The starting design was a 121-residue nanobody modelled against a RusA family crossover junction endodeoxyribonuclease from Oxalobacteraceae, where it sat mostly on surface loops. All structures and binding effects described here were computed, not measured.

Target sequence: MITLTLPIPPTINHYYGQRPRGGQYIKPAGIAFRVAVAEIVAAAQVEPLLGRVSLFAAIHPADRRRQDIDNRAKSLQDALTAAGVWLDDEQIDELHLVRREVVRRGLVRIVITEMKEAA

Starting binder sequence: QVQLVESGGGLVQAGGSLRLSCAASGFTDGIGAMAWYRQAPGKEREWVAAILSRTGATRYADSVKGRFTISRDNAKNTVYLQMNSLKPEDTAVYYCNVVTDAPSGYTRDYWGQGTQVTVSA

Predicted complex (target, then binder):
Amino acid sequence: MITLTLPIPPTINHYYGQRPRGGQYIKPAGIAFRVAVAEIVAAAQVEPLLGRVSLFAAIHPADRRRQDIDNRAKSLQDALTAAGVWLDDEQIDELHLVRREVVRRGLVRIVITEMKEAA
Amino acid sequence: QVQLVESGGGLVQAGGSLRLSCAASGFTDGIGAMAWYRQAPGKEREWVAAILSRTGATRYADSVKGRFTISRDNAKNTVYLQMNSLKPEDTAVYYCNVVTDAPSGYTRDYWGQGTQVTVSA
């Protein structure tokens, strides 16, 4: 079981952009988030999970403005993949998102569990 | 029953190369991932490299990036670790790990008995 506190993930539109000649790129907010997640994962000495995974994410918004709960989920998954928590987010079989109370600057608290056969 | 057969370990001089193999048999569930771990004397076992069967995605520990390559022969259910530019710090028992990809969404680990790699100065 892996428990981490991360900066609030950017929304997917602030993570990725479109090039004029086609193709996707990562915006500055996305790059900053990837770097922050990579540093936190490295400091926690997390080895990659190789099996099927359950991801729980408690999202603490920075303010009370209306936001869809899932707008930050892909950014979160992509950054965790890049940080090496798993090899591919295809390994995720369960995704549980909850909205929590507002926190200054926002944050996300995550719990990652490898889905193991019951004894 | 389930068997993991490791081979390719041995004694090699620093700068040399070795290729480890792990042949997997007897699995009733699909193999989801295959990996290599290592354990040096007096240290905890550490992850080295992994390959995901469904996508072919690979990842390496920082200490081996650029020197080690993991690959899989899908027809043989065999995973390889090509180890180049070996250093004395790579001396360890190397373990094969297989993780099943059960249709029920459950995960199971299987471990080989290990193969010794010794890198002399």

Numbering is sequential along each chain, not by an antibody scheme, and residues belong to the binder unless labelled as the target's. Ala33, Ala50 and Val99 gathered around target Leu50, with framework Trp47 against target Glu47 and Pro48. CDR2 covered target Leu87 and its acidic neighbours Asp88 and Glu90. CDR3 touched target Gly51 and Arg52 and ran alongside the target segment from Glu114 to Glu117. Each round compared a mutant with the parent, meaning the best design up to that point.

Round 1 tested Leu52→Phe in CDR2, where the leucine rested against target Leu87 and Gln91. With this mutation, the modelled complex appeared less stable than the parent's, and leucine stayed. The ring kept those contacts and reached target Asp88 and Glu90, while Thr55 stopped packing against target Asp88. A bulky nonpolar group probably suited this acidic edge poorly.

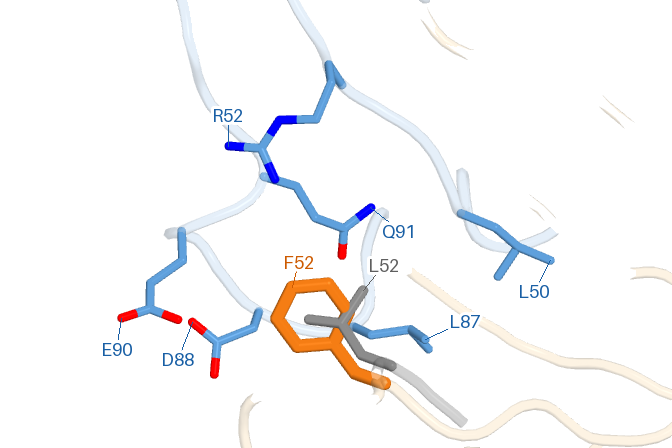
Leu52→Phe near target Leu87, Asp88, Glu90 and Gln91, with the old side chain gray, the new one orange and target residues blue. Each close-up shows one of several predicted models, with close polar atoms joined by dashes; only those that persist from model to model count as bonds in the text.

Round 2 made Asn97→Ile at the base of CDR3, where the asparagine only grazed target Leu50. Predicted binding went down sharply, and the parent was retained. The mutant could not be placed reliably on the target, so no contacts explain the loss. One possibility is that isoleucine, which branches close to the backbone, disturbed the footing of the loop.

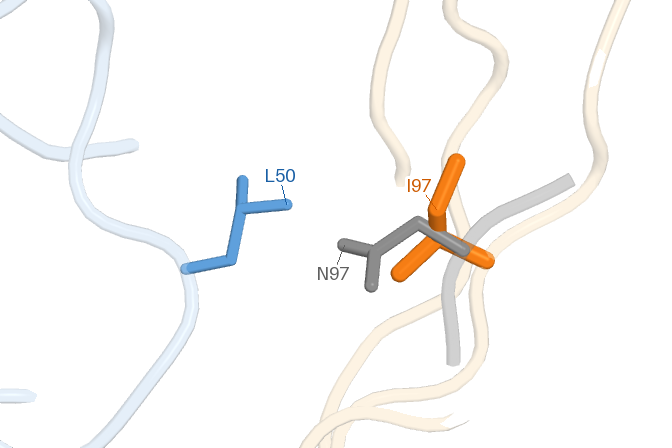
Asn97→Ile, shown with target Leu50.

In round 3, Ala35→Tyr changed a CDR1 residue that had only marginal contact with target Leu50. The predicted advantage lay with the parent by a wide margin, so alanine remained. No dependable binding arrangement emerged for the mutant. There may simply have been no room for an aromatic ring where a methyl group had been.

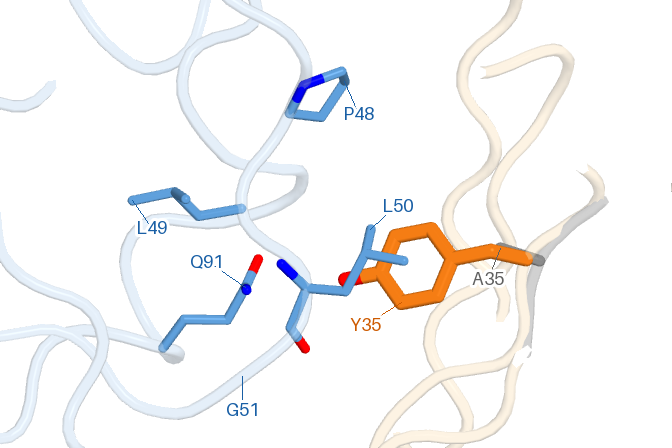
Ala35→Tyr laid onto the parent's pose, with target Pro48, Leu49, Leu50, Gly51 and Gln91.

Round 4 returned to the CDR2 leucine lying against target Leu87 and Gln91, with Leu52→Asn. Binding was predicted to be better, and this mutant became the parent. Asparagine still touched target Leu87, gave up target Gln91, and now contacted target Glu90 and hydrogen-bonded to it. An amide can donate a hydrogen bond to a carboxylate, which likely suited this boundary between nonpolar and acidic surface.

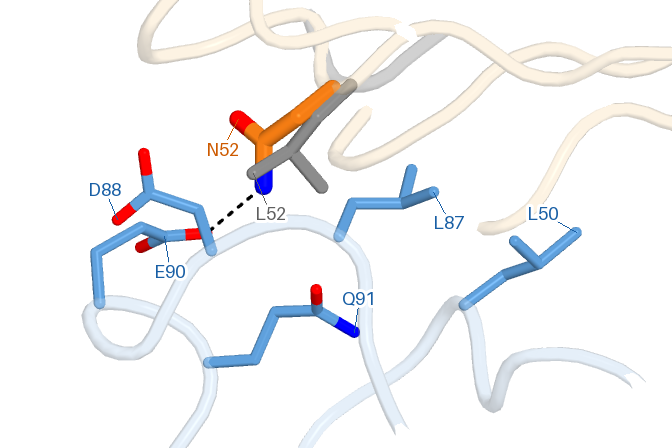
Leu52→Asn among target Leu87, Asp88, Glu90 and Gln91.

Round 5 introduced Tyr106→Lys in CDR3, where the tyrosine leaned on target Lys116 and Glu117. The mutation strengthened computed binding and was carried forward alongside Asn52. Lysine kept both neighbours and added target Met115. No salt bridge from it was seen, but a flexible, positive side chain near target Glu117 plausibly helped.

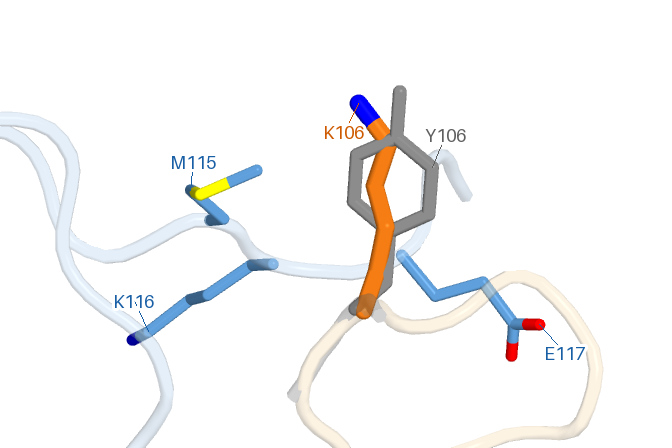
Tyr106→Lys beside target Met115, Lys116 and Glu117.

Round 6 tried Asn52→Thr, replacing the amide that touched target Leu87 and hydrogen-bonded to target Glu90. Carrying threonine, the predicted complex looked less stable, and asparagine was kept. Threonine still met target Leu87 but made no bond to target Glu90, and Arg59 lost its hydrogen bond to the backbone of target Ala82. Polarity alone was apparently insufficient, perhaps because the hydroxyl had too short a reach.

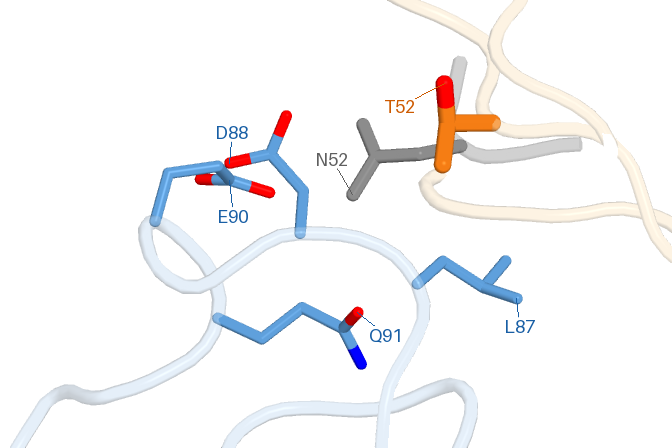
Asn52→Thr with target Leu87, Asp88, Glu90 and Gln91.

Round 7 examined Thr107→Glu in CDR3. The threonine lay against target Gly51 and hydrogen-bonded to the backbone of target Arg52 and Met115, while its main chain paired with that of target Met115 and Glu117. Predicted binding fell, and the mutation was dropped.

Glutamate formed a salt bridge with target Arg52, as did Asp101, but the hydrogen bonds to target Met115 disappeared and Lys106 lost contact with target Lys116. Exposed charge pairs often yield little, since both partners must shed water, and here they probably failed to repay the lost backbone bonding.

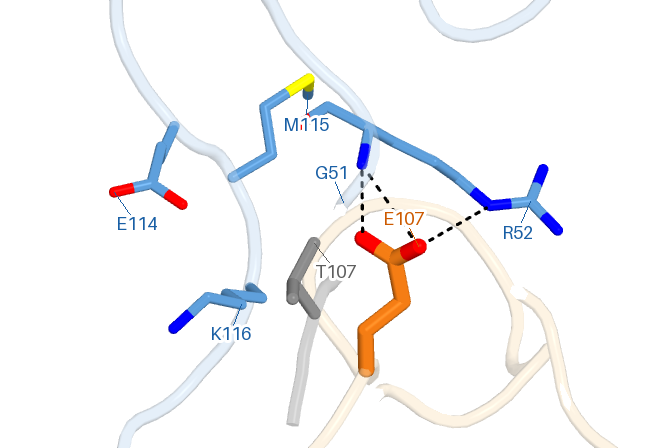
Thr107→Glu near target Gly51, Arg52, Met115 and Lys116.

Round 8 made Thr107→Tyr, changing the same threonine that sat on target Gly51 and bonded to the target backbone. In predicted binding, the advantage went to the mutant, and Tyr107 joined Asn52 and Lys106 in the parent. Tyrosine spread across target Gly51, Arg52, Glu114, Met115 and Lys116, hydrogen-bonded to target Glu114, and preserved the main-chain pairing with target Met115 and Glu117. The likely benefit was broader packing with that pairing intact.

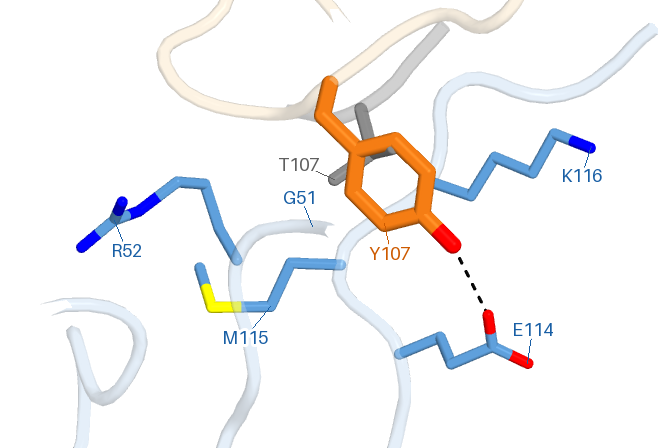
Thr107→Tyr with target Gly51, Arg52, Glu114, Met115 and Lys116.

Round 9 tested Asn52→His at the CDR2 residue that contacted target Leu87 and hydrogen-bonded to target Glu90. With histidine, binding was expected to be poorer, so the parent stood. The ring also bonded to target Glu90 and touched target Leu87, Asp88 and Gln91. Arg54 gained a salt bridge to target Glu90, but Ala102 and Ser104 came away from target Glu117. Accommodating the larger side chain may have shifted the binder at the expense of CDR3.

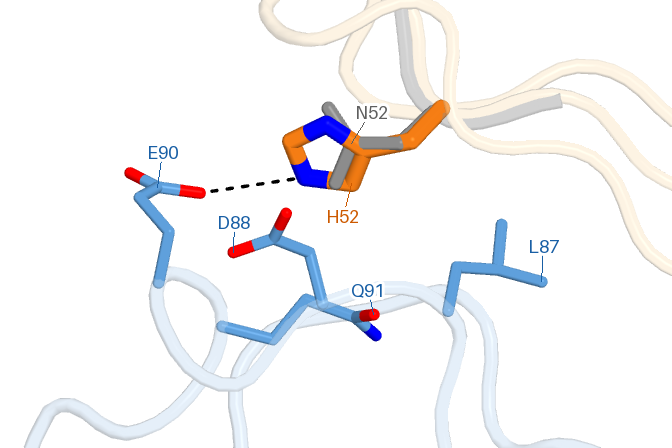
Asn52→His beside target Leu87, Asp88, Glu90 and Gln91.

In round 10, Ala50→Val enlarged a CDR2 residue that, in this parent, rested on target Leu87. The mutation greatly weakened predicted binding and was not kept. Valine reached both target Leu50 and Leu87, yet Asn52 lost its hydrogen bond to target Glu90, and Thr55 lost its bond and packing with target Asp88. Although some contacts formed elsewhere, the added bulk seems to have pried CDR2 away from these polar partners.

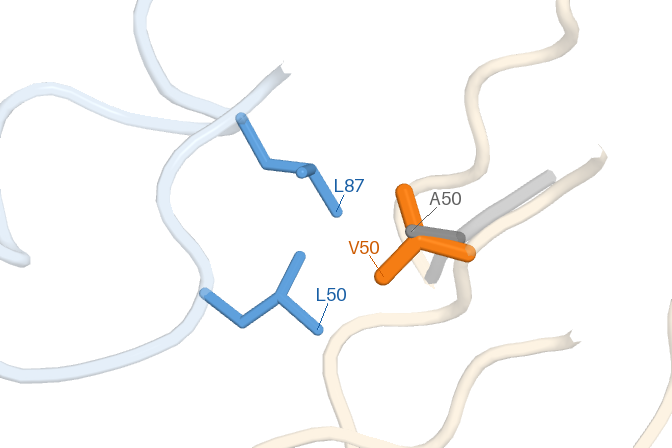
Ala50→Val with target Leu50 and Leu87.

Round 11 reversed a CDR2 charge with Arg54→Asp. The arginine lay against target Glu90 but also close to the like charge of target Arg52. The modelled complex appeared less stable with aspartate, and arginine stayed. Aspartate no longer packed against target Glu90 and placed a negative charge near it. The swap probably exchanged one repulsion for another while giving up a useful contact.

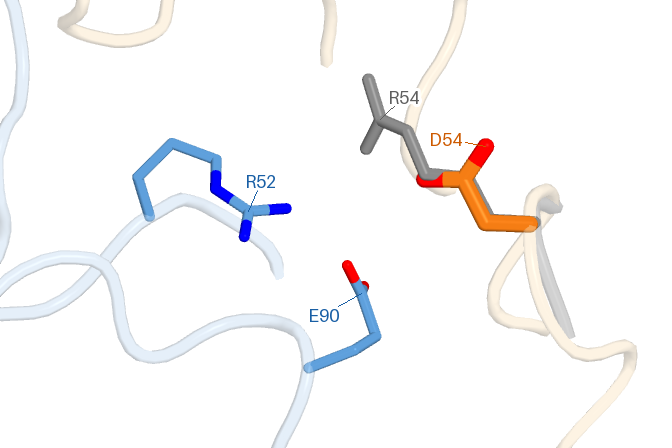
Arg54→Asp, shown with target Arg52 and Glu90.

Round 12 made Ala102→Met in CDR3, where alanine touched target Glu117. Computed binding stayed about where it was, and the parent was unchanged. Methionine only brushed target Glu117, and Ser104 and Arg108 stopped packing against that residue. Meanwhile Asp101 gained a salt bridge to target Arg52, and Ala57 met target Asp88. These gains and losses may have roughly cancelled.

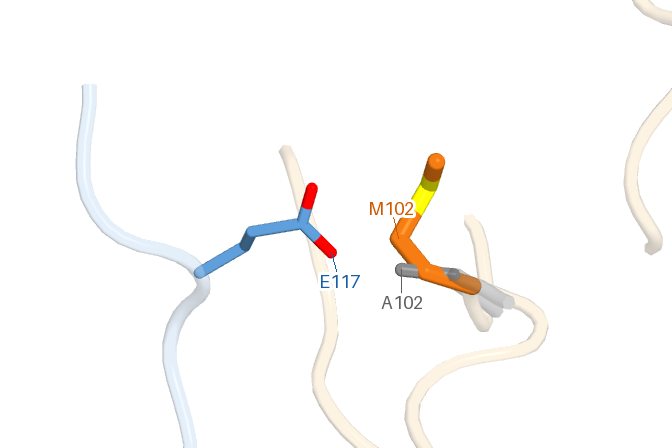
Ala102→Met near target Glu117.

Round 13 removed a hydroxyl with Tyr107→Phe. The tyrosine covered target Gly51, Arg52 and Glu114 through Lys116, and hydrogen-bonded to target Glu114. The predicted comparison was essentially a tie, and tyrosine was retained. Phenylalanine lost that hydrogen bond but kept the ring's contacts and the main-chain pairing. This suggests that the gain in round 8 came mainly from the ring, with little owed to the hydroxyl.

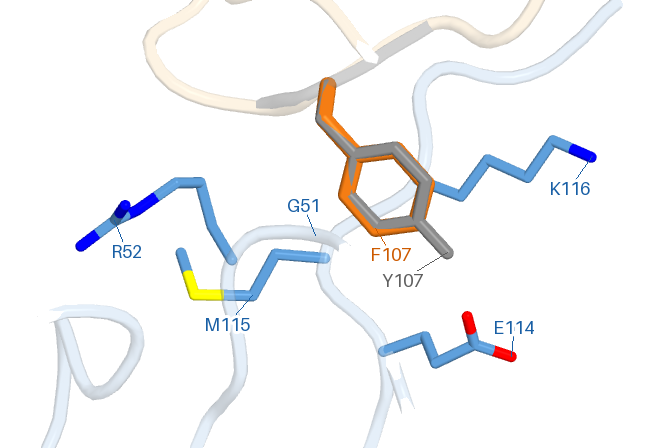
Tyr107→Phe among target Gly51, Arg52, Glu114, Met115 and Lys116.

Round 14 tried Ala50→Ser at the CDR2 alanine resting on target Leu87. Binding was predicted to be much poorer, so alanine again remained. Serine still touched target Leu87, but Trp47 lost its backbone hydrogen bond with target Glu47, and target Glu117 lost its contact with Ala102 and its bond to Ser104. Burying a hydroxyl against leucine was probably costly. Taken with valine, this pointed to a site needing a side chain both small and nonpolar.

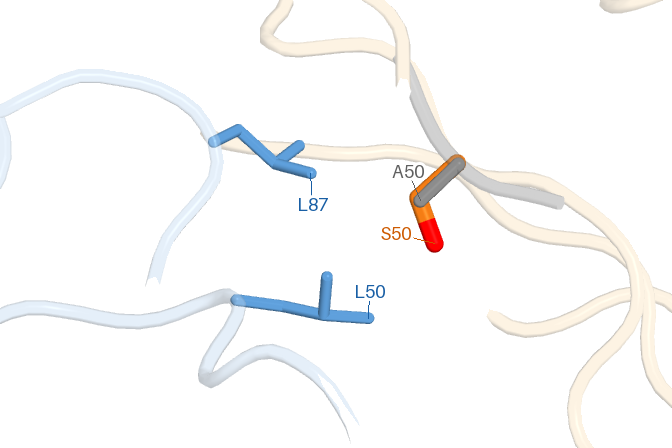
Ala50→Ser beside target Leu50 and Leu87.

In round 15, Asn97→Leu revisited the CDR3 residue at the fringe of target Leu50. The mutation left predicted binding about as it was and was not adopted. Leucine likewise made only glancing contact with target Leu50, while Ala102 and Ser104 ceased to pack against target Glu117. Since leucine was tolerated, isoleucine's effect in round 2 more likely reflected shape than hydrophobicity, although the two were tested on different parents.

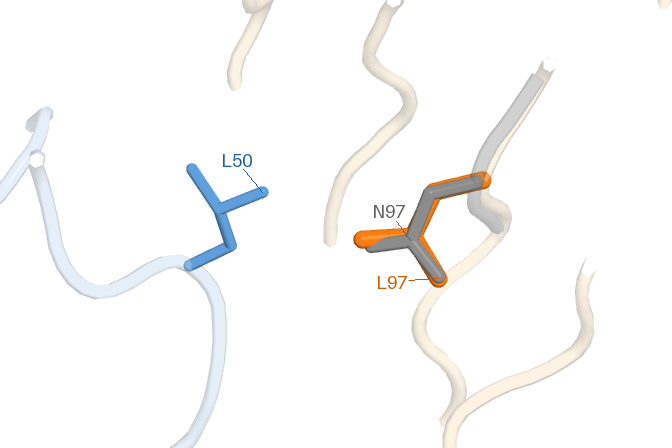
Asn97→Leu, shown with target Leu50.

Round 16 tested Lys106→Glu, where the lysine lay along target Met115, Lys116 and Glu117. Carrying glutamate, the computed complex appeared far less stable, and lysine was kept. The new side chain touched the same residues but brought a negative charge close to target Glu117. With the packing largely unchanged, repulsion was the most likely cause.

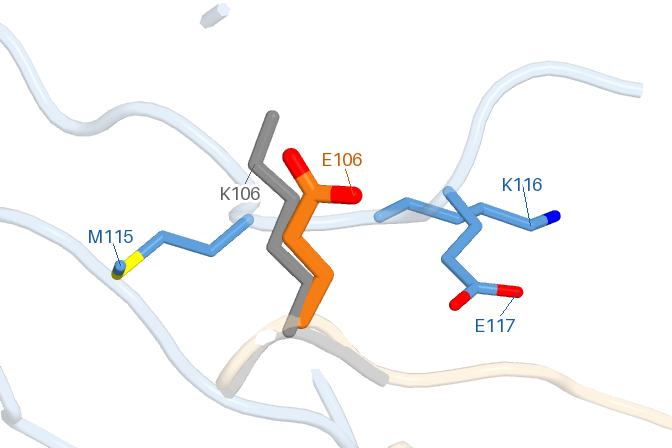
Lys106→Glu with target Met115, Lys116 and Glu117.

Round 17 made Arg59→Tyr in CDR2. The arginine hydrogen-bonded to the backbone of target Thr81 and Ala82 and lay over target Gly84 and Leu87. Predicted binding dropped steeply, and the parent stood. The mutant had no trustworthy placement on the target, so its contacts could not be read. Arginine can donate hydrogen bonds to neighbouring carbonyls near a helix end, an anchoring role that tyrosine presumably could not fill.

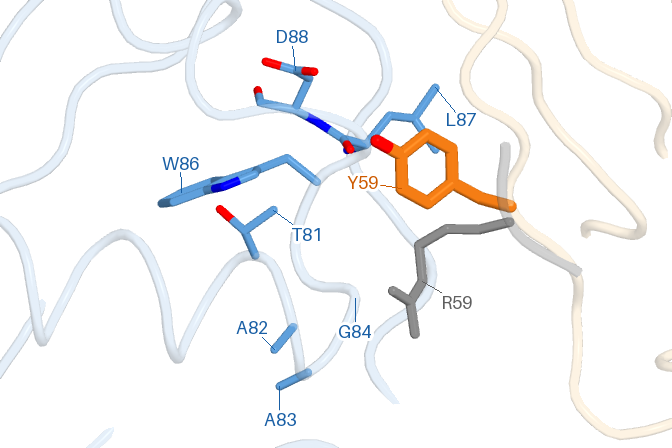
Arg59→Tyr laid onto the parent's pose, with target Thr81, Ala82, Gly84 and Leu87.

Round 18 introduced Lys106→Arg at the CDR3 lysine adjoining target Met115, Lys116 and Glu117. Mutant and parent came out about level in predicted binding, so lysine stayed. Arginine kept those contacts and added a hydrogen bond to the backbone of target Lys116, while Ser104 lost its packing against target Glu117. Across the residues tried at position 106, charge seemed to matter more than the exact side chain.

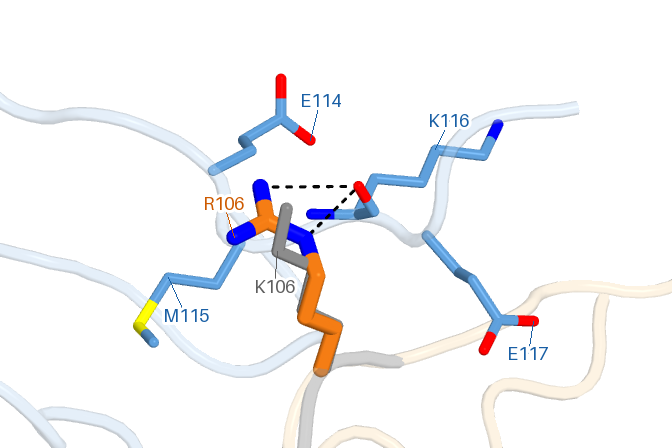
Lys106→Arg near target Glu114, Met115, Lys116 and Glu117.

The best design overall carried Leu52→Asn/Tyr106→Lys/Thr107→Tyr. It was predicted to bind far better than the starting nanobody, and its interface was modelled with confidence.

Final binder sequence: QVQLVESGGGLVQAGGSLRLSCAASGFTDGIGAMAWYRQAPGKEREWVAAINSRTGATRYADSVKGRFTISRDNAKNTVYLQMNSLKPEDTAVYYCNVVTDAPSGKYRDYWGQGTQVTVSA

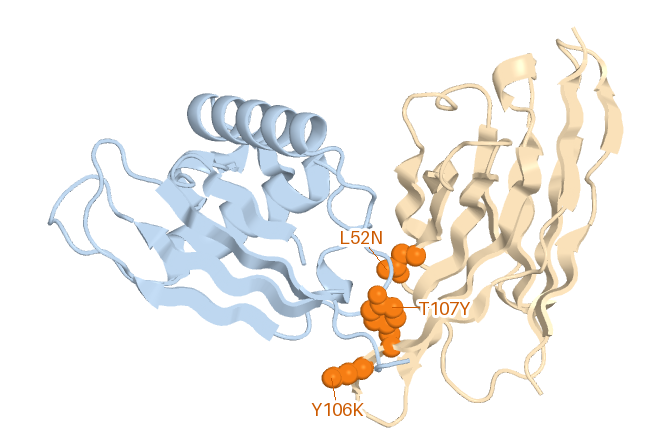
The whole final complex, with the target pale blue, the binder pale orange and the side chains that differ from the start as orange spheres.

For this target, the predictions favor a snug nonpolar centre flanked by well-placed polar groups. Ala33, Tyr37 and Val99 surround target Leu50, Trp47 holds target Glu47 and Pro48, and position 50 is best left as alanine against target Leu87. Elsewhere in CDR2, they favor Arg59 for the backbone of target Thr81 and Ala82, a compact hydrogen-bond donor with asparagine's reach at 52 for target Glu90, and arginine over aspartate at 54. Thr55 bonds to target Asp88, though it was never varied. In CDR3, they favor lysine or arginine at 106 near target Glu117, and tyrosine or phenylalanine at 107, with the main-chain pairing to target Met115 and Glu117 preserved. Arg108 and Asp109 add salt bridges to target Glu117 and Lys116, respectively.

The same predictions argue against acidic residues at binder positions 54, 106 and 107, rings or threonine at 52, added bulk or polarity at 50, tyrosine at 35 or 59, and isoleucine at 97. Several mutants gained contacts and still lost predicted binding, so the favored mutations are those that suit the local shape and charge while leaving the existing anchors in place.